User: The target is a DUF1573 domain-containing protein from Bacteroidota.

Target sequence: MKKLLFLPLMILGSLTQANAQAPVTSGLETKNGPVMTFDALEYSFGNIKQGETATHEFKFKNSGKEPLIINNAVGSCGCTVPDYPKEPIKPKGSGTIKVTFNSTGKMGIQDKTVTLTYDTDKSIVLHIKGTVEAAPANPTPAETPGQNGGATISTTPAPQVMPTTLPETTKPKN

Starting binder: NDIFEQFIEYYRRIKRRNPGREKKREVYEFAIYFYRRYLRRYREARRRGRRREARRLRRQARVLRRILPELARLLA

Predicted complex (target, then binder):
Amino acid sequence: MKKLLFLPLMILGSLTQANAQAPVTSGLETKNGPVMTFDALEYSFGNIKQGETATHEFKFKNSGKEPLIINNAVGSCGCTVPDYPKEPIKPKGSGTIKVTFNSTGKMGIQDKTVTLTYDTDKSIVLHIKGTVEAAPANPTPAETPGQNGGATISTTPAPQVMPTTLPETTKPKN
Amino acid sequence: NDIFEQFIEYYRRIKRRNPGREKKREVYEFAIYFYRRYLRRYREARRRGRRREARRLRRQARVLRRILPELARLLA
Repeated sequence: MKKLLFLPLMILGSLTQANAQAPVTSGLETKNGPVMTFDALEYSFGNIKQGETATHEFKFKNSGKEPLIINNAVGSCGCTVPDYPKEPIKPKGSGTIKVTFNSTGKMGIQDKTVTLTYDTDKSIVLHIKGTVEAAPANPTPAETPGQNGGATISTTPAPQVMPTTLPETTKPKN
Repeated sequence: NDIFEQFIEYYRRIKRRNPGREKKREVYEFAIYFYRRYLRRYREARRRGRRREARRLRRQARVLRRILPELARLLA
């Protein structure tokens, strides 16, 4: 029996209960096209140390009445890598966009994006956000304590013991 | 990437993988939808006098039309 036409199904026709979707919907909606509807368009990875990787899966549904094909996904930087389903998503089907952010070489507040293009000319933007903290300069020693070059020179003397340890560096603007 | 080419690539992959009947039926329904979509776009382009676009869309619709009987056989 399964191959039916459903009209979903002939039965309901015109029933008047209208009230629709609430979630965030992608840009332009057409009556006859697919619509990507995400649970959320943003994810915060909180605080991570430089060099760590943040990963999140953005869940979506095709809330339209036609199959959805994702044309492309492009991160705002090489540090932000999307992975998306290459298969069509049937009406009312779901999928995920996996986004990975590599924090190497980044510091402070980050707001990276992925721009998805779907159904030829529709687009939507996802955000992965957070703060990247400094990693320890090179917190090696755990394994090879001996040869760390003596604490003297390797230990960056400047920033931590800078002459500005005085209150002078504290922001007087308060 | 063009959604036509992405669907054709997906179809070829499905043929190689030879998945179960439910997946094949799903692909067949997609093929019908895309065939109808490309026919509709062809007719509109022709009505608007967009000759190059109409010829391209007609070729794409013909490719999709040839896929349908092959998928139907896989479902039989």

Reply: All structures and outcomes here are a model's predictions, plausible but untested by experiment.

User: The first round changes the binder's phenylalanine 34 to methionine. On helix 2, Phe34 rests against the target's Pro67 and Ile69. What happens?

Reply: The variant is a far poorer predicted binder, with no reliable placement on the target. Methionine is also hydrophobic, but its flexible chain probably cannot replace a broad, rigid ring.

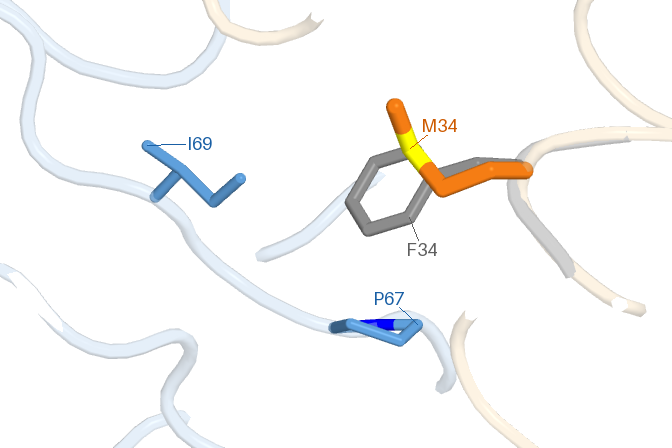
Phenylalanine 34 to methionine, overlaid on the earlier pose by Pro67 and Ile69, with the old side chain gray, the new orange and target residues blue. In every panel, a dashed line is a polar contact in that particular model; only those that persist from model to model count as bonds in the text.

User: What about arginine 13 to histidine with glutamate 26 to glutamine? Arg13, on helix 1, grazes the target's Lys86 and Glu87, while Glu26, on helix 2, forms a salt bridge with its Lys90.

Reply: This pair underperforms badly in silico and yields no trustworthy pose. Losing the charge that pairs with Lys90 may matter, but either mutation could be responsible.

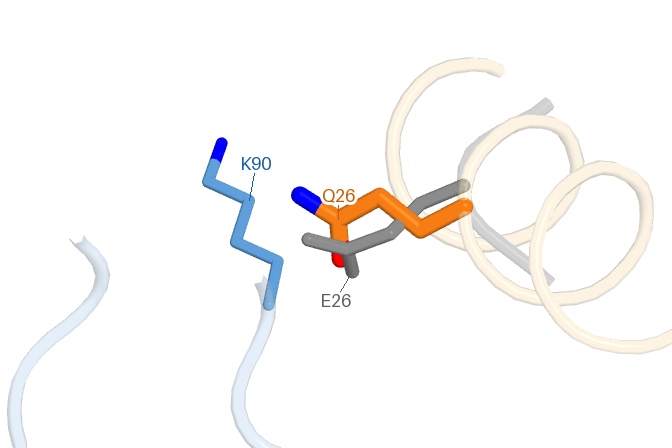
Glutamate 26 to glutamine, overlaid on the earlier pose near the target's Lys90.

User: Next come arginine 17 to leucine, arginine 37 to serine and arginine 40 to lysine. Arg17 on helix 1 pairs with the target's Glu87, Arg37 on helix 2 pairs with its Asp119, and Arg40 has no lasting contact.

Reply: The result is a much poorer predicted binder that finds no clear position. Removing two salt bridges to an acidic surface is a plausible cause, though the mutations' effects cannot be separated.

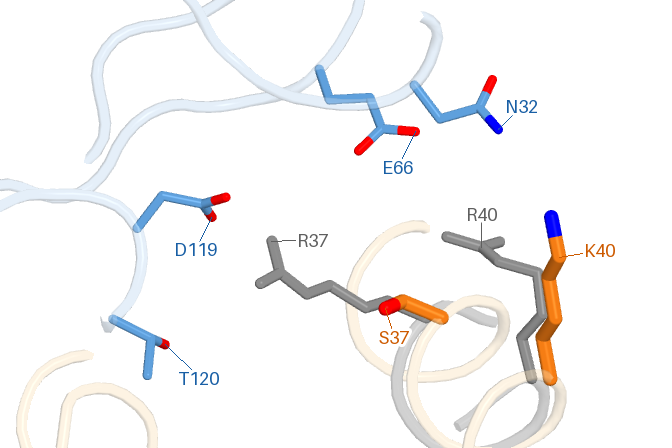
Arginine 37 to serine and arginine 40 to lysine, overlaid on the earlier pose near the target's Asn32, Glu66, Asp119 and Thr120.

User: And arginine 37 to leucine alone, at that salt bridge with the target's Asp119?

Reply: It underperforms heavily in silico, leaving the pose uncertain. Leucine offers the aspartate neither charge nor hydrogen bonds, which suggests that a positive group matters here.

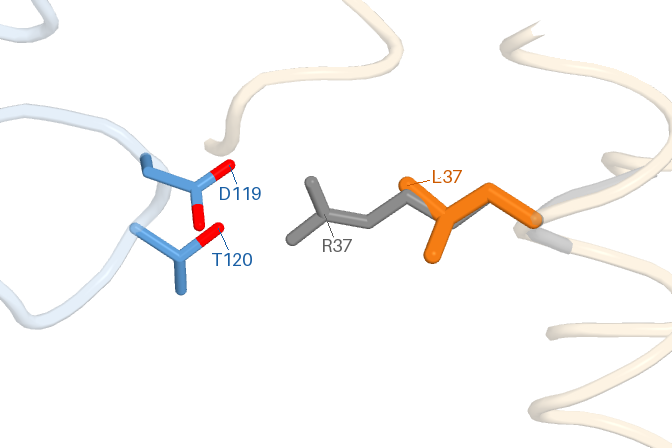
Arginine 37 to leucine, overlaid on the earlier pose beside the target's Asp119 and Thr120.

User: How does tyrosine 10 to isoleucine fare? From helix 1, Tyr10 lies against the target's Glu87 and Pro88.

Reply: It makes a far poorer predicted binder, without a dependable pose, so the starting design remains the running best. Aromatic rings stack well on proline, and the shorter, branched isoleucine probably cannot cover this loop.

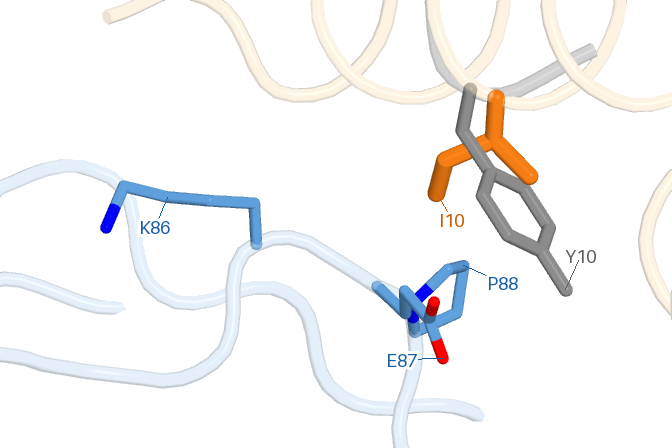
Tyrosine 10 to isoleucine, overlaid on the earlier pose near the target's Lys86, Glu87 and Pro88.

User: Now take tyrosine 33 to leucine with arginine 41 to glutamate, both on helix 2. Tyr33 touches the target's Glu66 and Pro67 and hydrogen-bonds to Glu66; Arg41 makes no regular contact.

Reply: The pair outperforms in silico and becomes the running best. The binder shifts, and Leu33 sits against the target's Pro67 and Pro91. Binder residues Ile3 and Gln6 gain hydrogen bonds to Thr120 and Asn71 respectively, and Phe30 reaches the target's Ile89. The smaller leucine may allow a closer fit that offsets placing Glu41 near the like-charged Glu66, but neither mutation is tested alone.

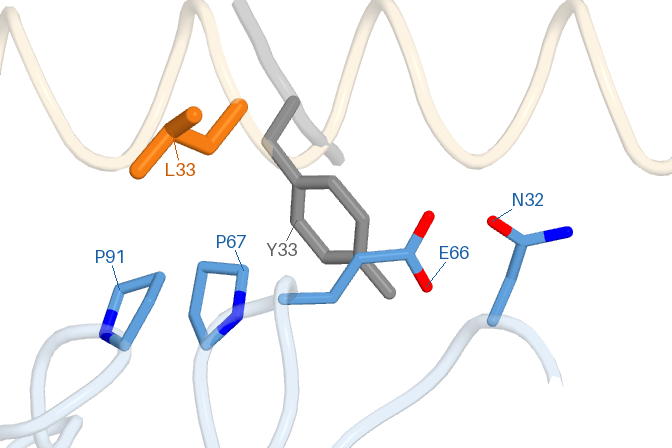
Tyrosine 33 to leucine, with the target's Asn32, Glu66, Pro67 and Pro91.

User: On that design, what does glutamine 6 to asparagine do? Gln6, on helix 1, contacts the target's Ile69 and Asn71, hydrogen-bonding to Asn71 and the Ile70 backbone.

Reply: It gives a poorer predicted binder. Asn6 still touches Ile69 and bonds to Asn71, but loses the Ile70 bond and the packing against Asn71. The binder's Asn1 also loses its backbone bond to Asn71. A side chain one carbon shorter seems to lack the reach.

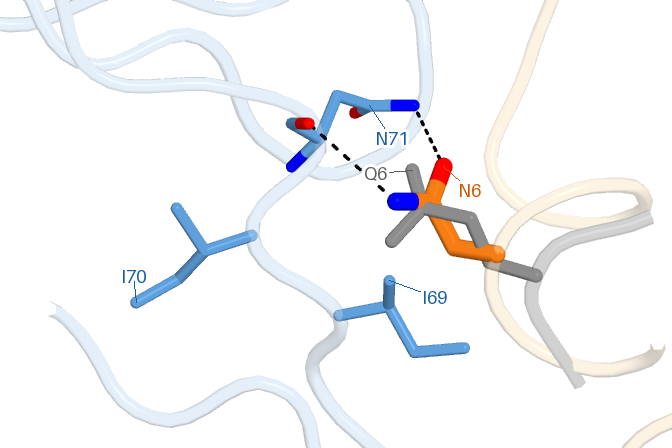
Glutamine 6 to asparagine, with the target's Ile69, Ile70 and Asn71.

User: What about arginine 37 to lysine? In the running best, Arg37 leans on the target's Glu66, forms salt bridges with Glu66 and Asp119, and lies near its positive Lys122.

Reply: In silico it underperforms by a wide margin, and no convincing pose emerges. Charge alone is evidently insufficient in this design; perhaps arginine's longer reach and broader tip help it span both acids.

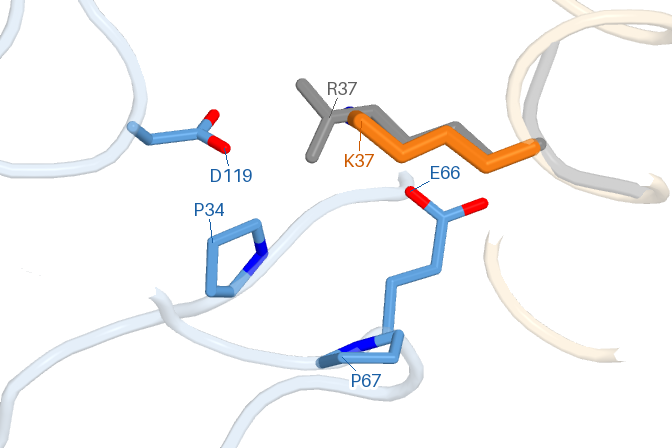
Arginine 37 to lysine, overlaid on the earlier pose near the target's Pro34, Glu66, Pro67 and Asp119.

User: Consider isoleucine 3 to threonine, on helix 1. Ile3 touches the target's Ile69, Asp119 and Thr120, and its backbone hydrogen-bonds to Thr120.

Reply: This is a better predicted binder, and it is carried forward. Thr3 keeps the Ile69 and Asp119 contacts and the backbone bond, adding hydrogen bonds to Asn71 and to Thr120's side chain and backbone. The binder's Gln6 switches from the Ile70 backbone to that of Asn71, while Asn1 loses its bond. Threonine likely suits this partly polar spot by combining a branched shape with a hydroxyl.

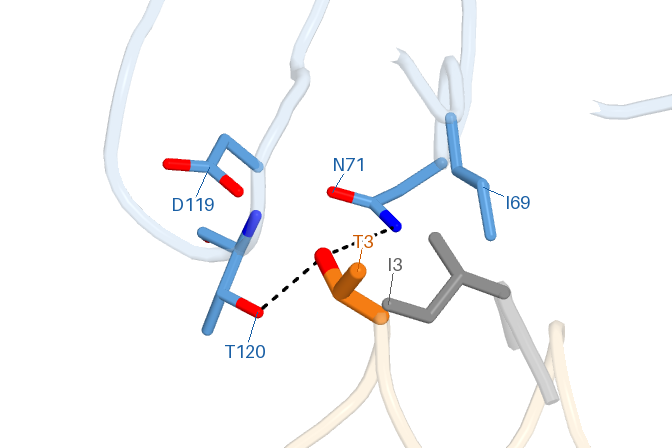
Isoleucine 3 to threonine, with the target's Ile69, Asn71, Asp119 and Thr120.

User: And threonine 3 to asparagine, replacing the residue that bonds to the target's Asn71 and Thr120?

Reply: That underperforms the running best in silico. Asn3 keeps the packing and most of the bonding, but exchanges Thr120's side chain for Asp119, and the binder's Gln6 returns to the Ile70 backbone. Such similar contacts do not readily explain the drop, though threonine's shape may fit better.

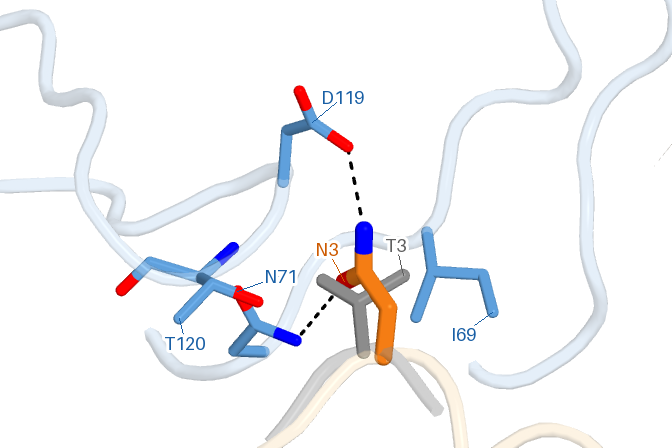
Threonine 3 to asparagine, with the target's Ile69, Asn71, Asp119 and Thr120.

User: What follows from phenylalanine 34 to asparagine, where the ring covers the target's Pro67 and Ile69?

Reply: A much poorer predicted binder, with no settled pose. A small polar amide is ill suited to this hydrophobic patch. Together with the methionine result, that points to a need for a large, flat, nonpolar side chain.

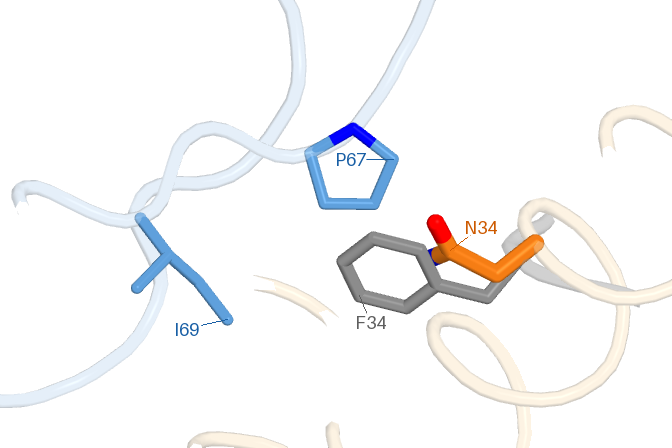
Phenylalanine 34 to asparagine, overlaid on the earlier pose by the target's Pro67 and Ile69.

User: How about glutamine 6 to phenylalanine? Gln6 now lies against the target's Ile69 and Asn71, bonding to both the side chain and backbone of Asn71.

Reply: The variant underperforms in silico. The pose moves, with Phe6 contacting the target's Ile69, Lys86 and Pro88, and both Phe6 and the binder's Thr3 lack bonds to Asn71. The bulky ring probably displaces helix 1.

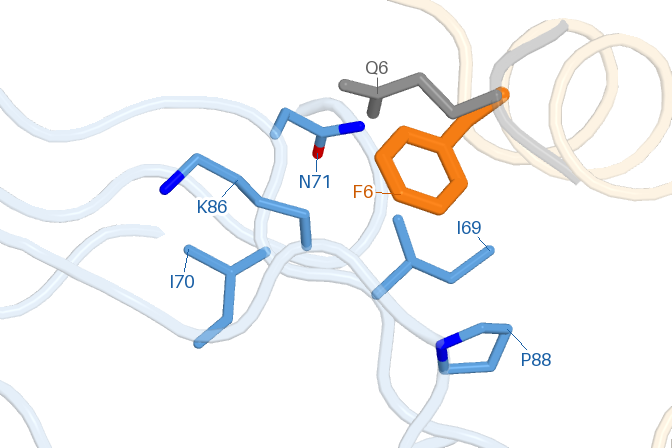
Glutamine 6 to phenylalanine, with the target's Ile69, Ile70, Asn71, Lys86 and Pro88.

User: And glutamine 6 to methionine, at the same contact with the target's Ile69 and Asn71?

Reply: It performs about equally in silico, and the running best keeps glutamine. Met6 packs against both residues without hydrogen bonds, while the binder's Asn1 regains its backbone bond to Asn71 and Asp2 meets the target's Thr120. A long, slender side chain seems more important here than polarity.

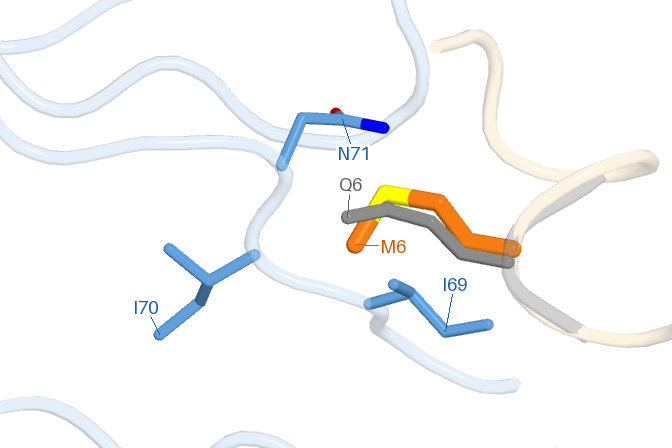
Glutamine 6 to methionine, with the target's Ile69, Ile70 and Asn71.

User: This round combines lysine 24 to leucine, arginine 37 to lysine and leucine 68 to valine. Arg37 bridges the target's Glu66 and Asp119, while Lys24 on helix 2 and Leu68 on helix 3 have no persistent target contacts.

Reply: The combination is a better predicted binder and becomes the running best. Lys37 retains both salt bridges and is clear of the target's Lys122; Leu24 and Val68 stay off the interface. The binder's Glu29 gains a salt bridge to Lys90 and Phe34 reaches Pro88, although Leu33 leaves Pro91 and Glu41 sits near Glu66.

Lysine alone fared badly earlier, so its effect appears to depend on context. The two accompanying mutations may adjust the helices, or Thr3 may steady the pose, but the contacts do not settle this.

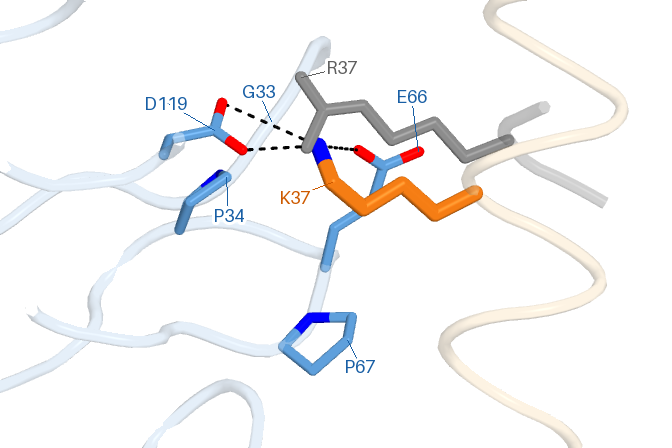
Arginine 37 to lysine, with the target's Gly33, Pro34, Glu66, Pro67 and Asp119.

User: What about tyrosine 10 to phenylalanine, glutamate 29 to arginine and lysine 37 to glycine? Tyr10 rests on the target's Glu87 and Pro88, Glu29 on helix 2 pairs with its Lys90, and Lys37 with its Glu66 and Asp119.

Reply: This variant underperforms severely in silico and has no credible pose. Arg29 could repel Lys90, and glycine both removes salt bridges and tends to loosen helices. The effect of losing tyrosine's hydroxyl cannot be judged separately.

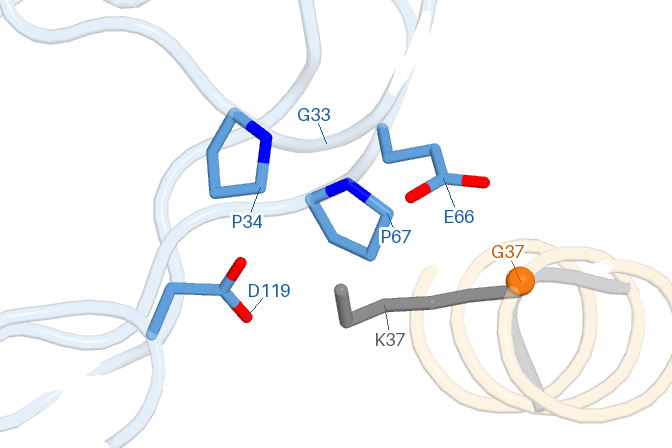
Lysine 37 to glycine, overlaid on the earlier pose near the target's Gly33, Pro34, Glu66, Pro67 and Asp119.

User: Which design is best overall?

Reply: The one carrying Thr3, Leu24, Leu33, Lys37, Glu41 and Val68. It is a far better predicted binder than the start, and its interface is modelled with confidence.

Final binder: NDTFEQFIEYYRRIKRRNPGREKLREVYEFAILFYRKYLREYREARRRGRRREARRLRRQARVLRRIVPELARLLA

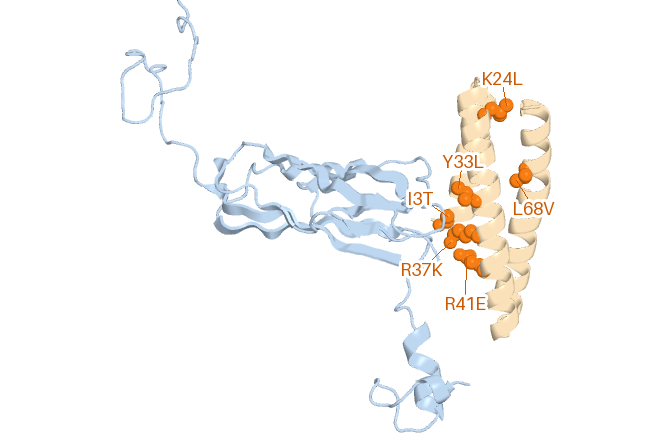
The whole final complex, with the target pale blue, the binder pale orange and side chains that differ from the start as orange spheres.

User: What does this target want from a binder?

Reply: The predictions favor nonpolar cover for the target's Pro67, Ile69 and Pro88, supplied by the binder's aromatic Tyr10, Phe30 and Phe34, with Leu33 alongside. Near the target's Asn71 and Thr120, they favor a small, branched hydrogen-bonding threonine at binder position 3 and a long, slender glutamine or methionine at 6.

They also favor a positive charge at 37 facing the target's Glu66 and Asp119, with arginine the safer choice and lysine working only in some contexts. An acidic partner for the target's Lys90, at binder position 26 or 29, looks useful, though it is never tested alone. The predictions argue against giving up the rings at 10 or 34, putting asparagine at 3, using a short or bulky residue at 6, or leaving 37 uncharged.